# Fitting a minibinder to a DUF1127 domain-containing protein

How can a binder grip a surface that mixes greasy side chains with many charged ones? This site, on a DUF1127 domain-containing protein from Acuticoccus, is rich in arginine, with nonpolar and acidic residues in between. A partner must bury the nonpolar ones without stranding a charge. All structures and effects here come from computation, not experiment.

The target sequence: MTTNTTVARSRGTSILGAIAQKLRHAYTIRRRRAAFARMLNLDHHVLEDIGLTRADIYWGMSLPLEENAAVVVRNKRIADRRYGR

The starting minibinder, 92 residues long: DFLDRLKRVVARLRKRLNTTKAAYRPRYLRILARVIKVFFEEVKKEKKKGKKKGKKEEEIEEDLLLFLENIILLIDANVADAREKRKEKKHP

Backbone model:
């Protein structure tokens, strides 16, 4: 019984909450991408220690904002090594 | 807030260290120590810039934590990648 009431109230107030969540999500993914791009400012030998090239970072920056660039770049490197690429 | 997020990052690192083969743990720890040193140097730099520009410390800390999380994800890939490169040289 309480679940139906809770769902109804959640839908009524969640129109404004859905807009706010969408704005927070858009803000979060933009900040995440900006934090990924900050790696371009690292010293050259720091990038070498991490095992990254500037090309890796630029490629990750070209991905759709919804993608977590660091995760996608990581997975691509793992896949390339496993399949000899 | 900052400490809580940093604790989560540290906890993730401890879990990944436990799954790393013992032969590679010293190399992983050396890379991690270097990354942590660079991270705290960046925190000092950004807090000085933020104070001059009037930015809130919490905003700066959040952005730097996102930066650290990205680096740590990619170190894990680098550690695995380095192990495979060593096998290629040692086994052919």
């Amino acid at each position: 019984m309480t679940t139906n009431t809770t769902v109804a109230r959640s839908r009524g107030t969640s129109i404004l909450g859905a807009i706010a969540q969408k704005l927070r999500h858009a803000y979060t993914i933009r900040r995440r991408r900006a934090a990924f791009a900050r790696m371009l400012n690292l010293d050259h030998h720091v990038l070498e220690d991490i095992g990254l090239t500037r090309a890796d970072i630029y490629w990750g920056m070209s991905l759709p904002l919804e993608e977590n660039a660091a995760v996608v770049v990581r997975n691509k490197r793992i896949a390339d090594r496993r399949y000899g690429r | 807030d900052f400490l809580d997020r940093l604790k989560r990052v540290v906890a993730r690192l401890r879990k990944r260290l436990n799954t790393t083969k013992a032969a590679y743990r010293p190399r992983y720890l050396r890379i991690l120590a270097r990354v942590i040193k660079v991270f705290f140097e960046e925190v000092k730099k950004e807090k000085k810039k933020g104070k001059k520009k009037g930015k809130k410390e919490e905003e700066i800390e959040e952005d730097l934590l996102l930066f650290l999380e990205n680096i740590i994800l990619l170190i894990d890939a680098n550690v695995a990648d380095a192990r495979e490169k060593r096998k290629e040289k040692k086994h052919p």

Each round makes replacements in the parent sequence, the best binder so far.

## E46R + L66P + E88Q

Would E46R + L66P + E88Q be a gain or a loss for binding? A large predicted loss. In the parent sequence, E46 and E88 form salt bridges with target R38 and R81, and L66 rests against target R31. The variant cannot be placed reliably on the target. Proline may disrupt the binder's third helix, but its effect is not isolated.

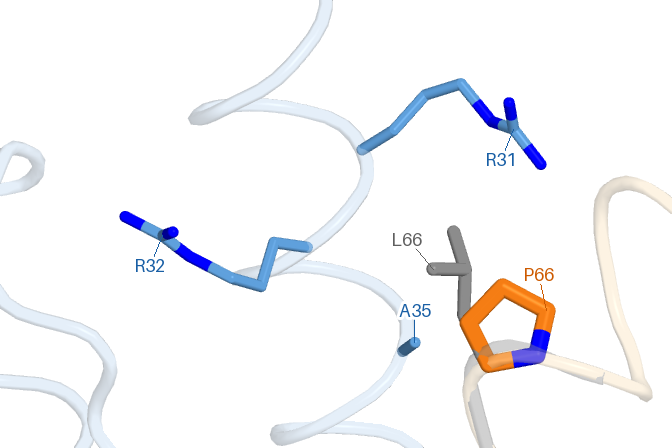
L66P near target R31, R32 and A35, with the old side chain gray, the new one orange and target residues blue. Only one of the repeated predictions is pictured each time, with dashes for its possible hydrogen bonds; only those that persist from model to model count as bonds in the text.

## E46M + L66F + N70E

Is E46M + L66F + N70E worth making? Probably not; binding is predicted to fall sharply. Again no trustworthy complex emerges. N70 had nestled against target F36 and A70, where a charge could be costly to bury, though any of the three replacements may be responsible.

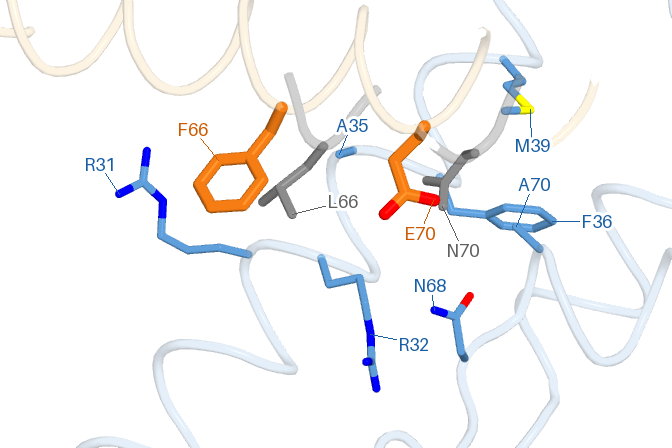
N70E and L66F near target R31, A35, F36, M39 and A70.

## E46R

Does E46R alone enhance affinity, reduce it or leave it alone? It reduces predicted affinity. The new arginine, on the second helix, lies against target R38, turning a salt bridge into a likely repulsion. Binder E62 also loses its bridge to target R31.

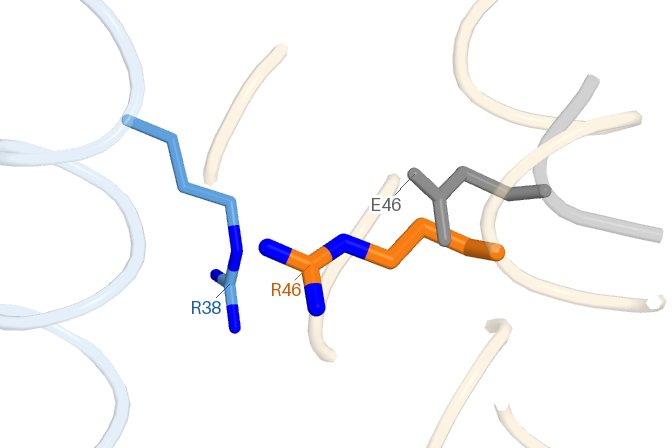
E46R beside target R38.

## E59S + E84K + E88Y

Gain or loss for E59S + E84K + E88Y? Neither is predicted. S59 keeps the backbone hydrogen bond to target R31 and adds another. Positions 84 and 88 part from target R81, giving up the E88 salt bridge, while binder I31 and V35 gain nonpolar contacts. These shifts may offset one another.

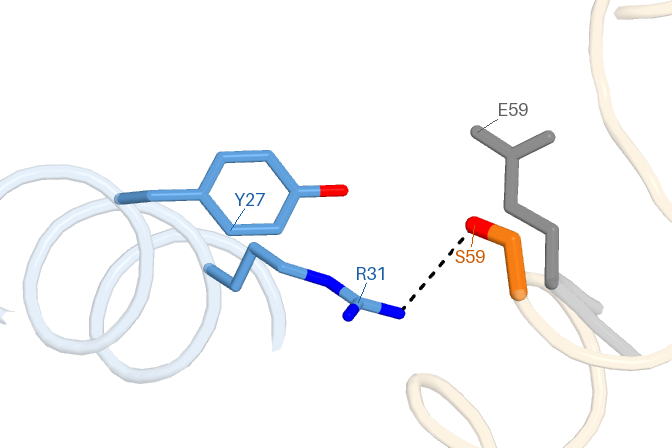
E59S near target Y27 and R31.

## L74I

Is L74I worthwhile? Not for binding; no change is expected. This third-helix position still meets target L52, V73 and R74 but lets go of M39, suggesting that leucine's exact shape is dispensable.

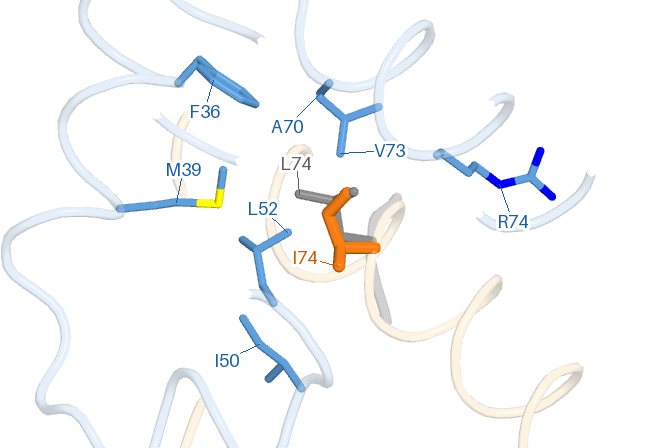
L74I among target M39, L52, V73 and R74.

## E62R

How would you classify E62R? As affinity-enhancing in the model. Glutamate had formed a salt bridge with target R31, whereas arginine only grazes target Y27. Binder E59 also loses its hydrogen bond to target R31. The contacts do not explain the gain, but E62R enters the parent sequence.

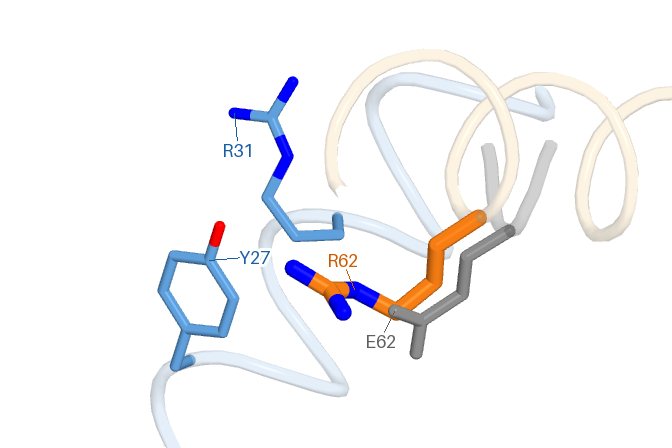
E62R near target Y27 and R31.

## R34Q + E84G + E88A

Would R34Q + E84G + E88A help or hurt? A loss is predicted. On the second helix, R34 had lain against target H45 and paired with target D49; glutamine touches target V46 instead. Positions 84 and 88 have no lasting contact before or after. The missing charge pair is a plausible cause, though glycine could also weaken the helix.

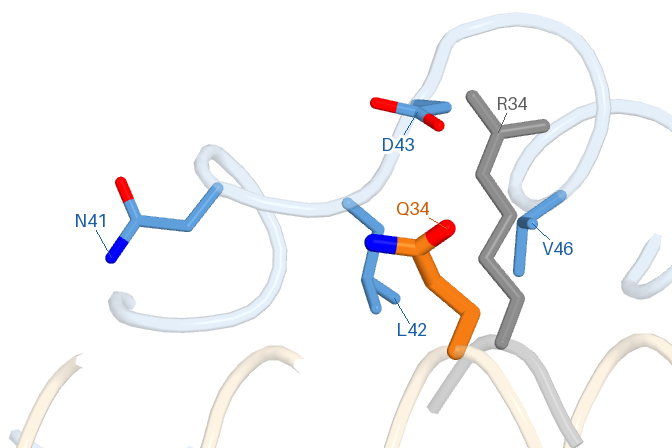
R34Q near target L42, D43 and V46, with the old binder laid onto the new pose.

## L74A + N78R + D81N

Is L74A + N78R + D81N worth trying? Probably, yes; a gain in binding is predicted. Alanine trades leucine's broad contacts for target I50 and L52. Positions 78 and 81 had only brushed the target. Now R78 hydrogen-bonds to the backbone of target E48 and D49, and N81 to that of target R77.

Binder R34 also switches to target D43, while binder R27 pairs with target D49. Arginine suits backbone carbonyls, and alanine may let the helix settle closer, but the credit cannot be divided. All three are carried forward.

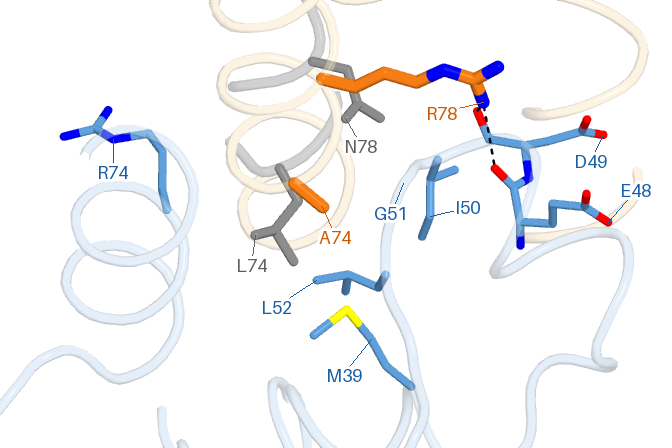
L74A and N78R near target E48, D49, I50 and L52.

## K55G + L73Y + D76W

Is K55G + L73Y + D76W enhancing, reducing or neutral? Affinity-neutral, by prediction. Glycine removes a loop lysine's positive charge from near target R31 and R38. Tyrosine keeps leucine's contacts with target A70, V71 and R74, and tryptophan leans on target R74 without aspartate's salt bridge. Relieved repulsion may balance lost attraction.

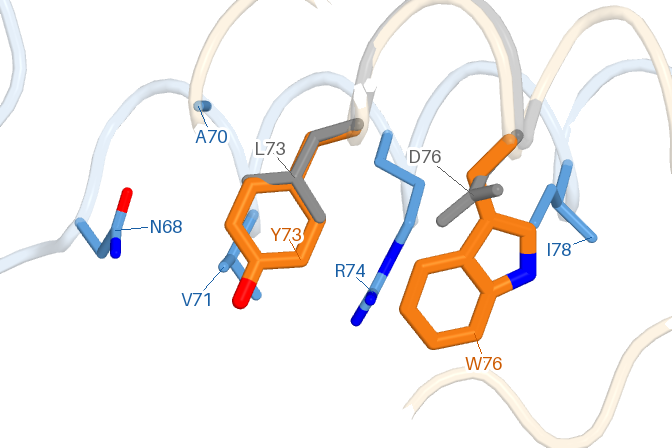
L73Y and D76W near target A70, V71 and R74.

## E59I + F67Y + A80T

Does E59I + F67Y + A80T bring a gain or a loss? A predicted gain. I59 only skims target Y27, tyrosine keeps phenylalanine's contacts with target R38 and M39 but leaves L42, and T80 meets target I78 as alanine did.

Elsewhere, binder E84 pairs with target R82, and binder R34 returns to target D49 as the bridges from round 8 dissolve. A subtly shifted fit may be the reason, with no single replacement demonstrably responsible. All three join the parent sequence.

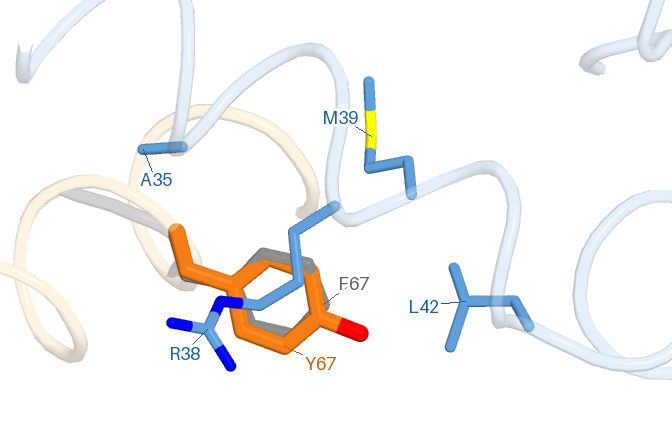
F67Y near target R38, M39 and L42.

## R34L

Would R34L pay off? Probably not; binding is predicted to fall. Leucine cannot maintain the salt bridge to target D49 and finds no lasting partner. Together with round 7, this suggests that the position needs a long, positive side chain.

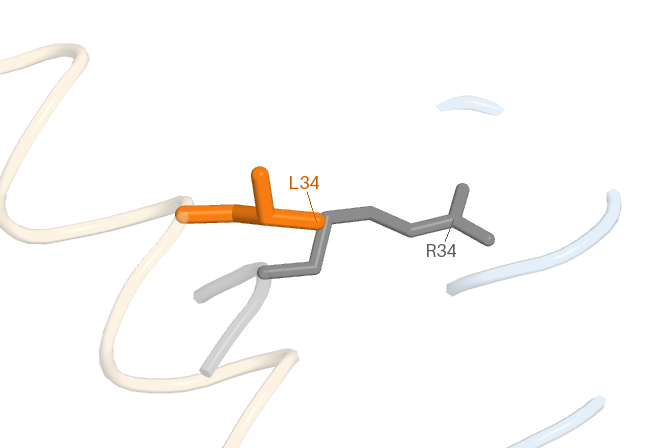
R34L, with the old binder laid onto the new pose and no target residue close enough to draw.

## L64E

Which category fits L64E? Strongly affinity-reducing, as modelled. Neither side chain holds a contact with the target, yet binder E46 loses target R38 and binder I71 loses target M39. The cause appears indirect: this third-helix leucine may support the binder's own fold in a way a charge cannot.

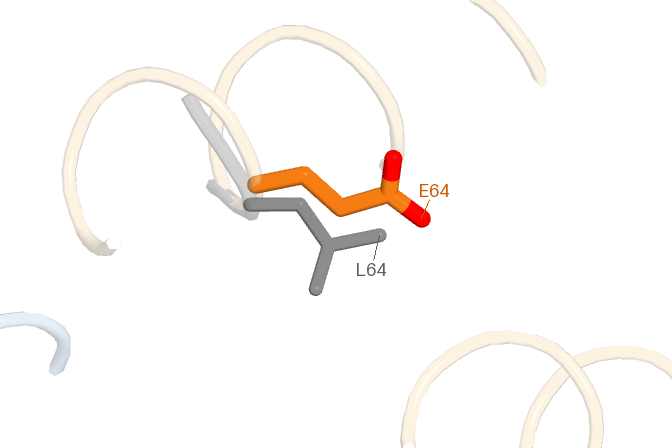
L64E, with no target residue close enough to draw.

## E46Y

Would binding gain or lose from E46Y? It is predicted to lose. Glutamate both lies along target R38 and pairs with its charge. Tyrosine does neither, and new contacts by binder R34 and L66 apparently fail to compensate.

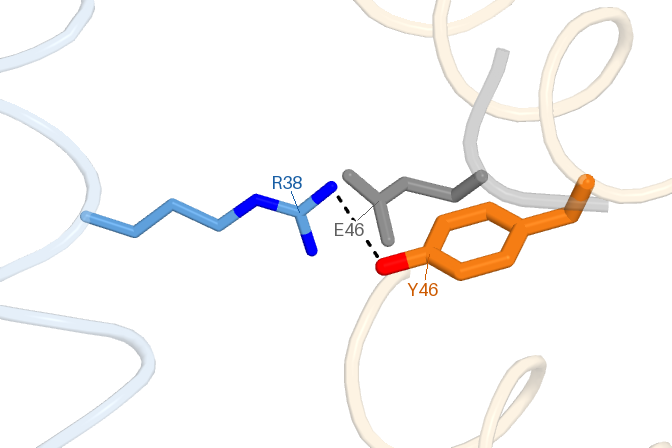
E46Y near target R38.

## L66I

Is there anything to gain from L66I? Not for binding; no change is expected. The side chain moves from target R31 to R32 and A35, while binder N70 loses its contacts with target A35 and F36. The exchange seems roughly even.

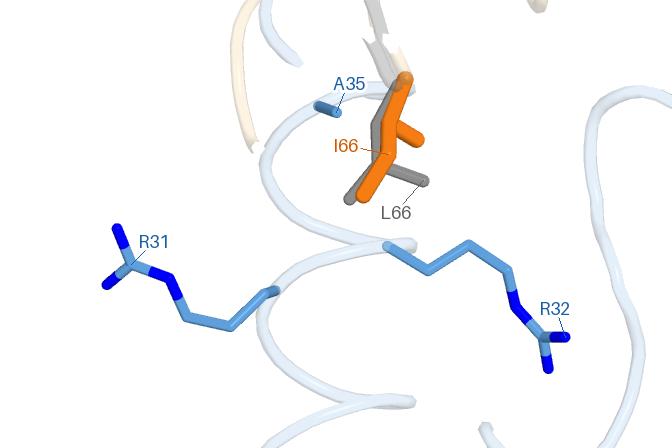
L66I near target R31, R32 and A35.

## E46Q

Where does E46Q fall: enhancing, reducing or neutral? Predicted affinity is essentially unchanged. Glutamine gives up the salt bridge but still lies along target R38. Set beside arginine and tyrosine, it suggests that keeping this contact without repulsion matters more than a negative charge.

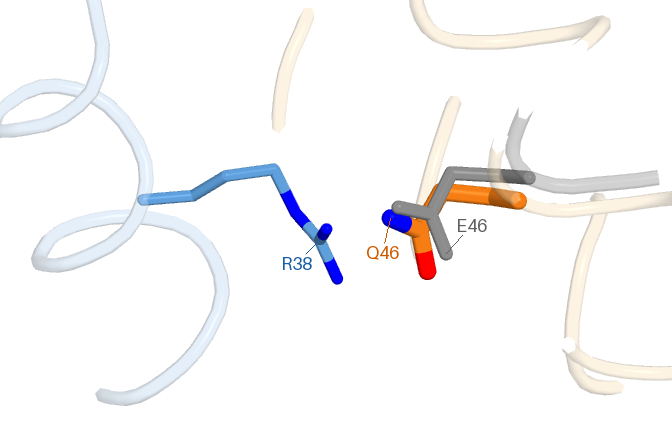
E46Q beside target R38.

## L73I + D76S + K85A

Is L73I + D76S + K85A a gain or a loss? A loss, the model predicts. Isoleucine adds target V71 and R74 to leucine's contact with A70, serine turns the salt bridge to target R74 into a hydrogen bond, and position 85 still only brushes target R81. Binder A74 loses target I50. Round 9 gave up the same bridge without a net penalty, so the cause is uncertain.

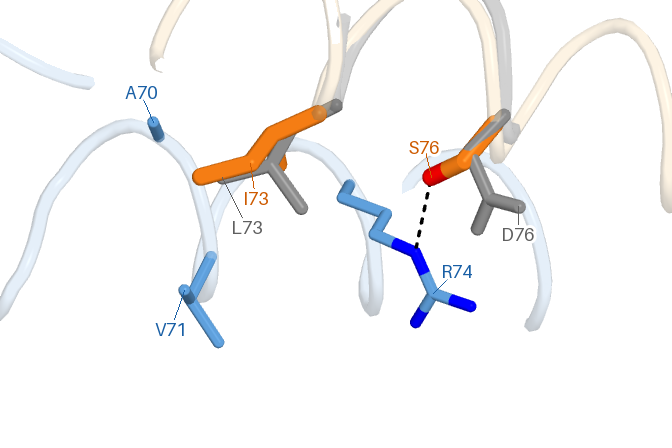
L73I and D76S near target A70, V71 and R74.

## A77D

Is A77D worth making? Probably not; binding is predicted to fall steeply. Alanine fits against target R74 and R77, which might seem to invite an acid, yet aspartate leaves no dependable model of the complex. There is probably too little room for a larger, charged group.

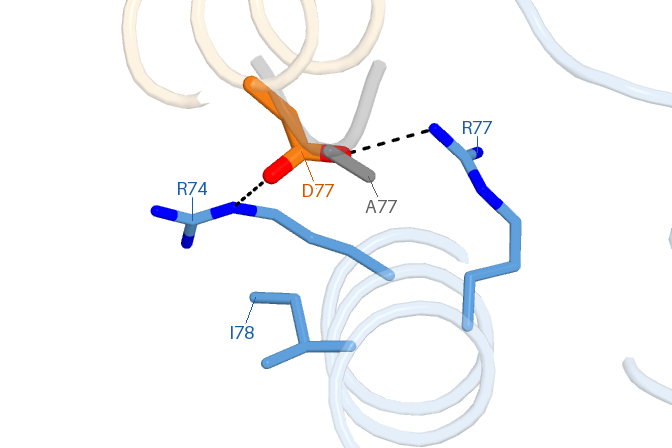
A77D near target R74, R77 and I78.

## What this target wants

The best design comes from round 10 and carries E59I + E62R + F67Y + L74A + N78R + A80T + D81N. Its modelled interface is confident, and its predicted binding is far better than at the start.

The final sequence: DFLDRLKRVVARLRKRLNTTKAAYRPRYLRILARVIKVFFEEVKKEKKKGKKKGKKEEIIERDLLLYLENIILAIDARVTNAREKRKEKKHP

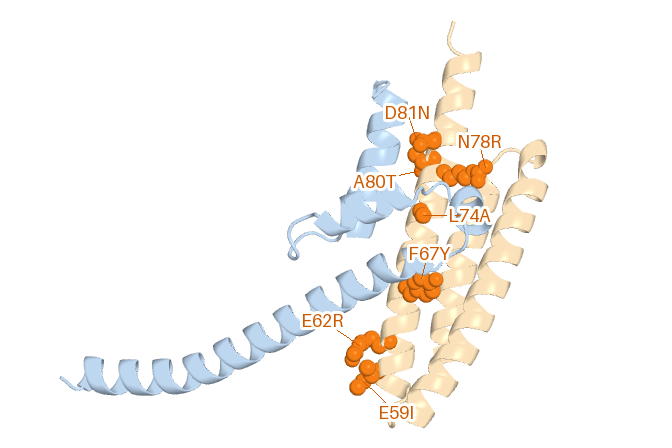
The final complex, target pale blue and binder pale orange, with side chains that differ from the start as orange spheres.

The predictions favor a largely nonpolar face on the binder's third helix. Aromatic Y67, neutral N70, and aliphatic I71, A74 and I75 cover target F36, M39, I50 and L52, while small A77 sits against target R74 and R77. Alongside them, binder R78 and N81 donate hydrogen bonds to the target's backbone.

Around this face, the predictions favor arginine at binder position 34 for target D49, and glutamate or glutamine at 46 for target R38. Binder acids at 42, 63, 76, 84 and 88 meet target arginines, but not every salt bridge is needed: position 62 fares better with arginine. The predictions argue against arginine or tyrosine at 46, leucine at 34, and an acid in place of binder L64 or A77.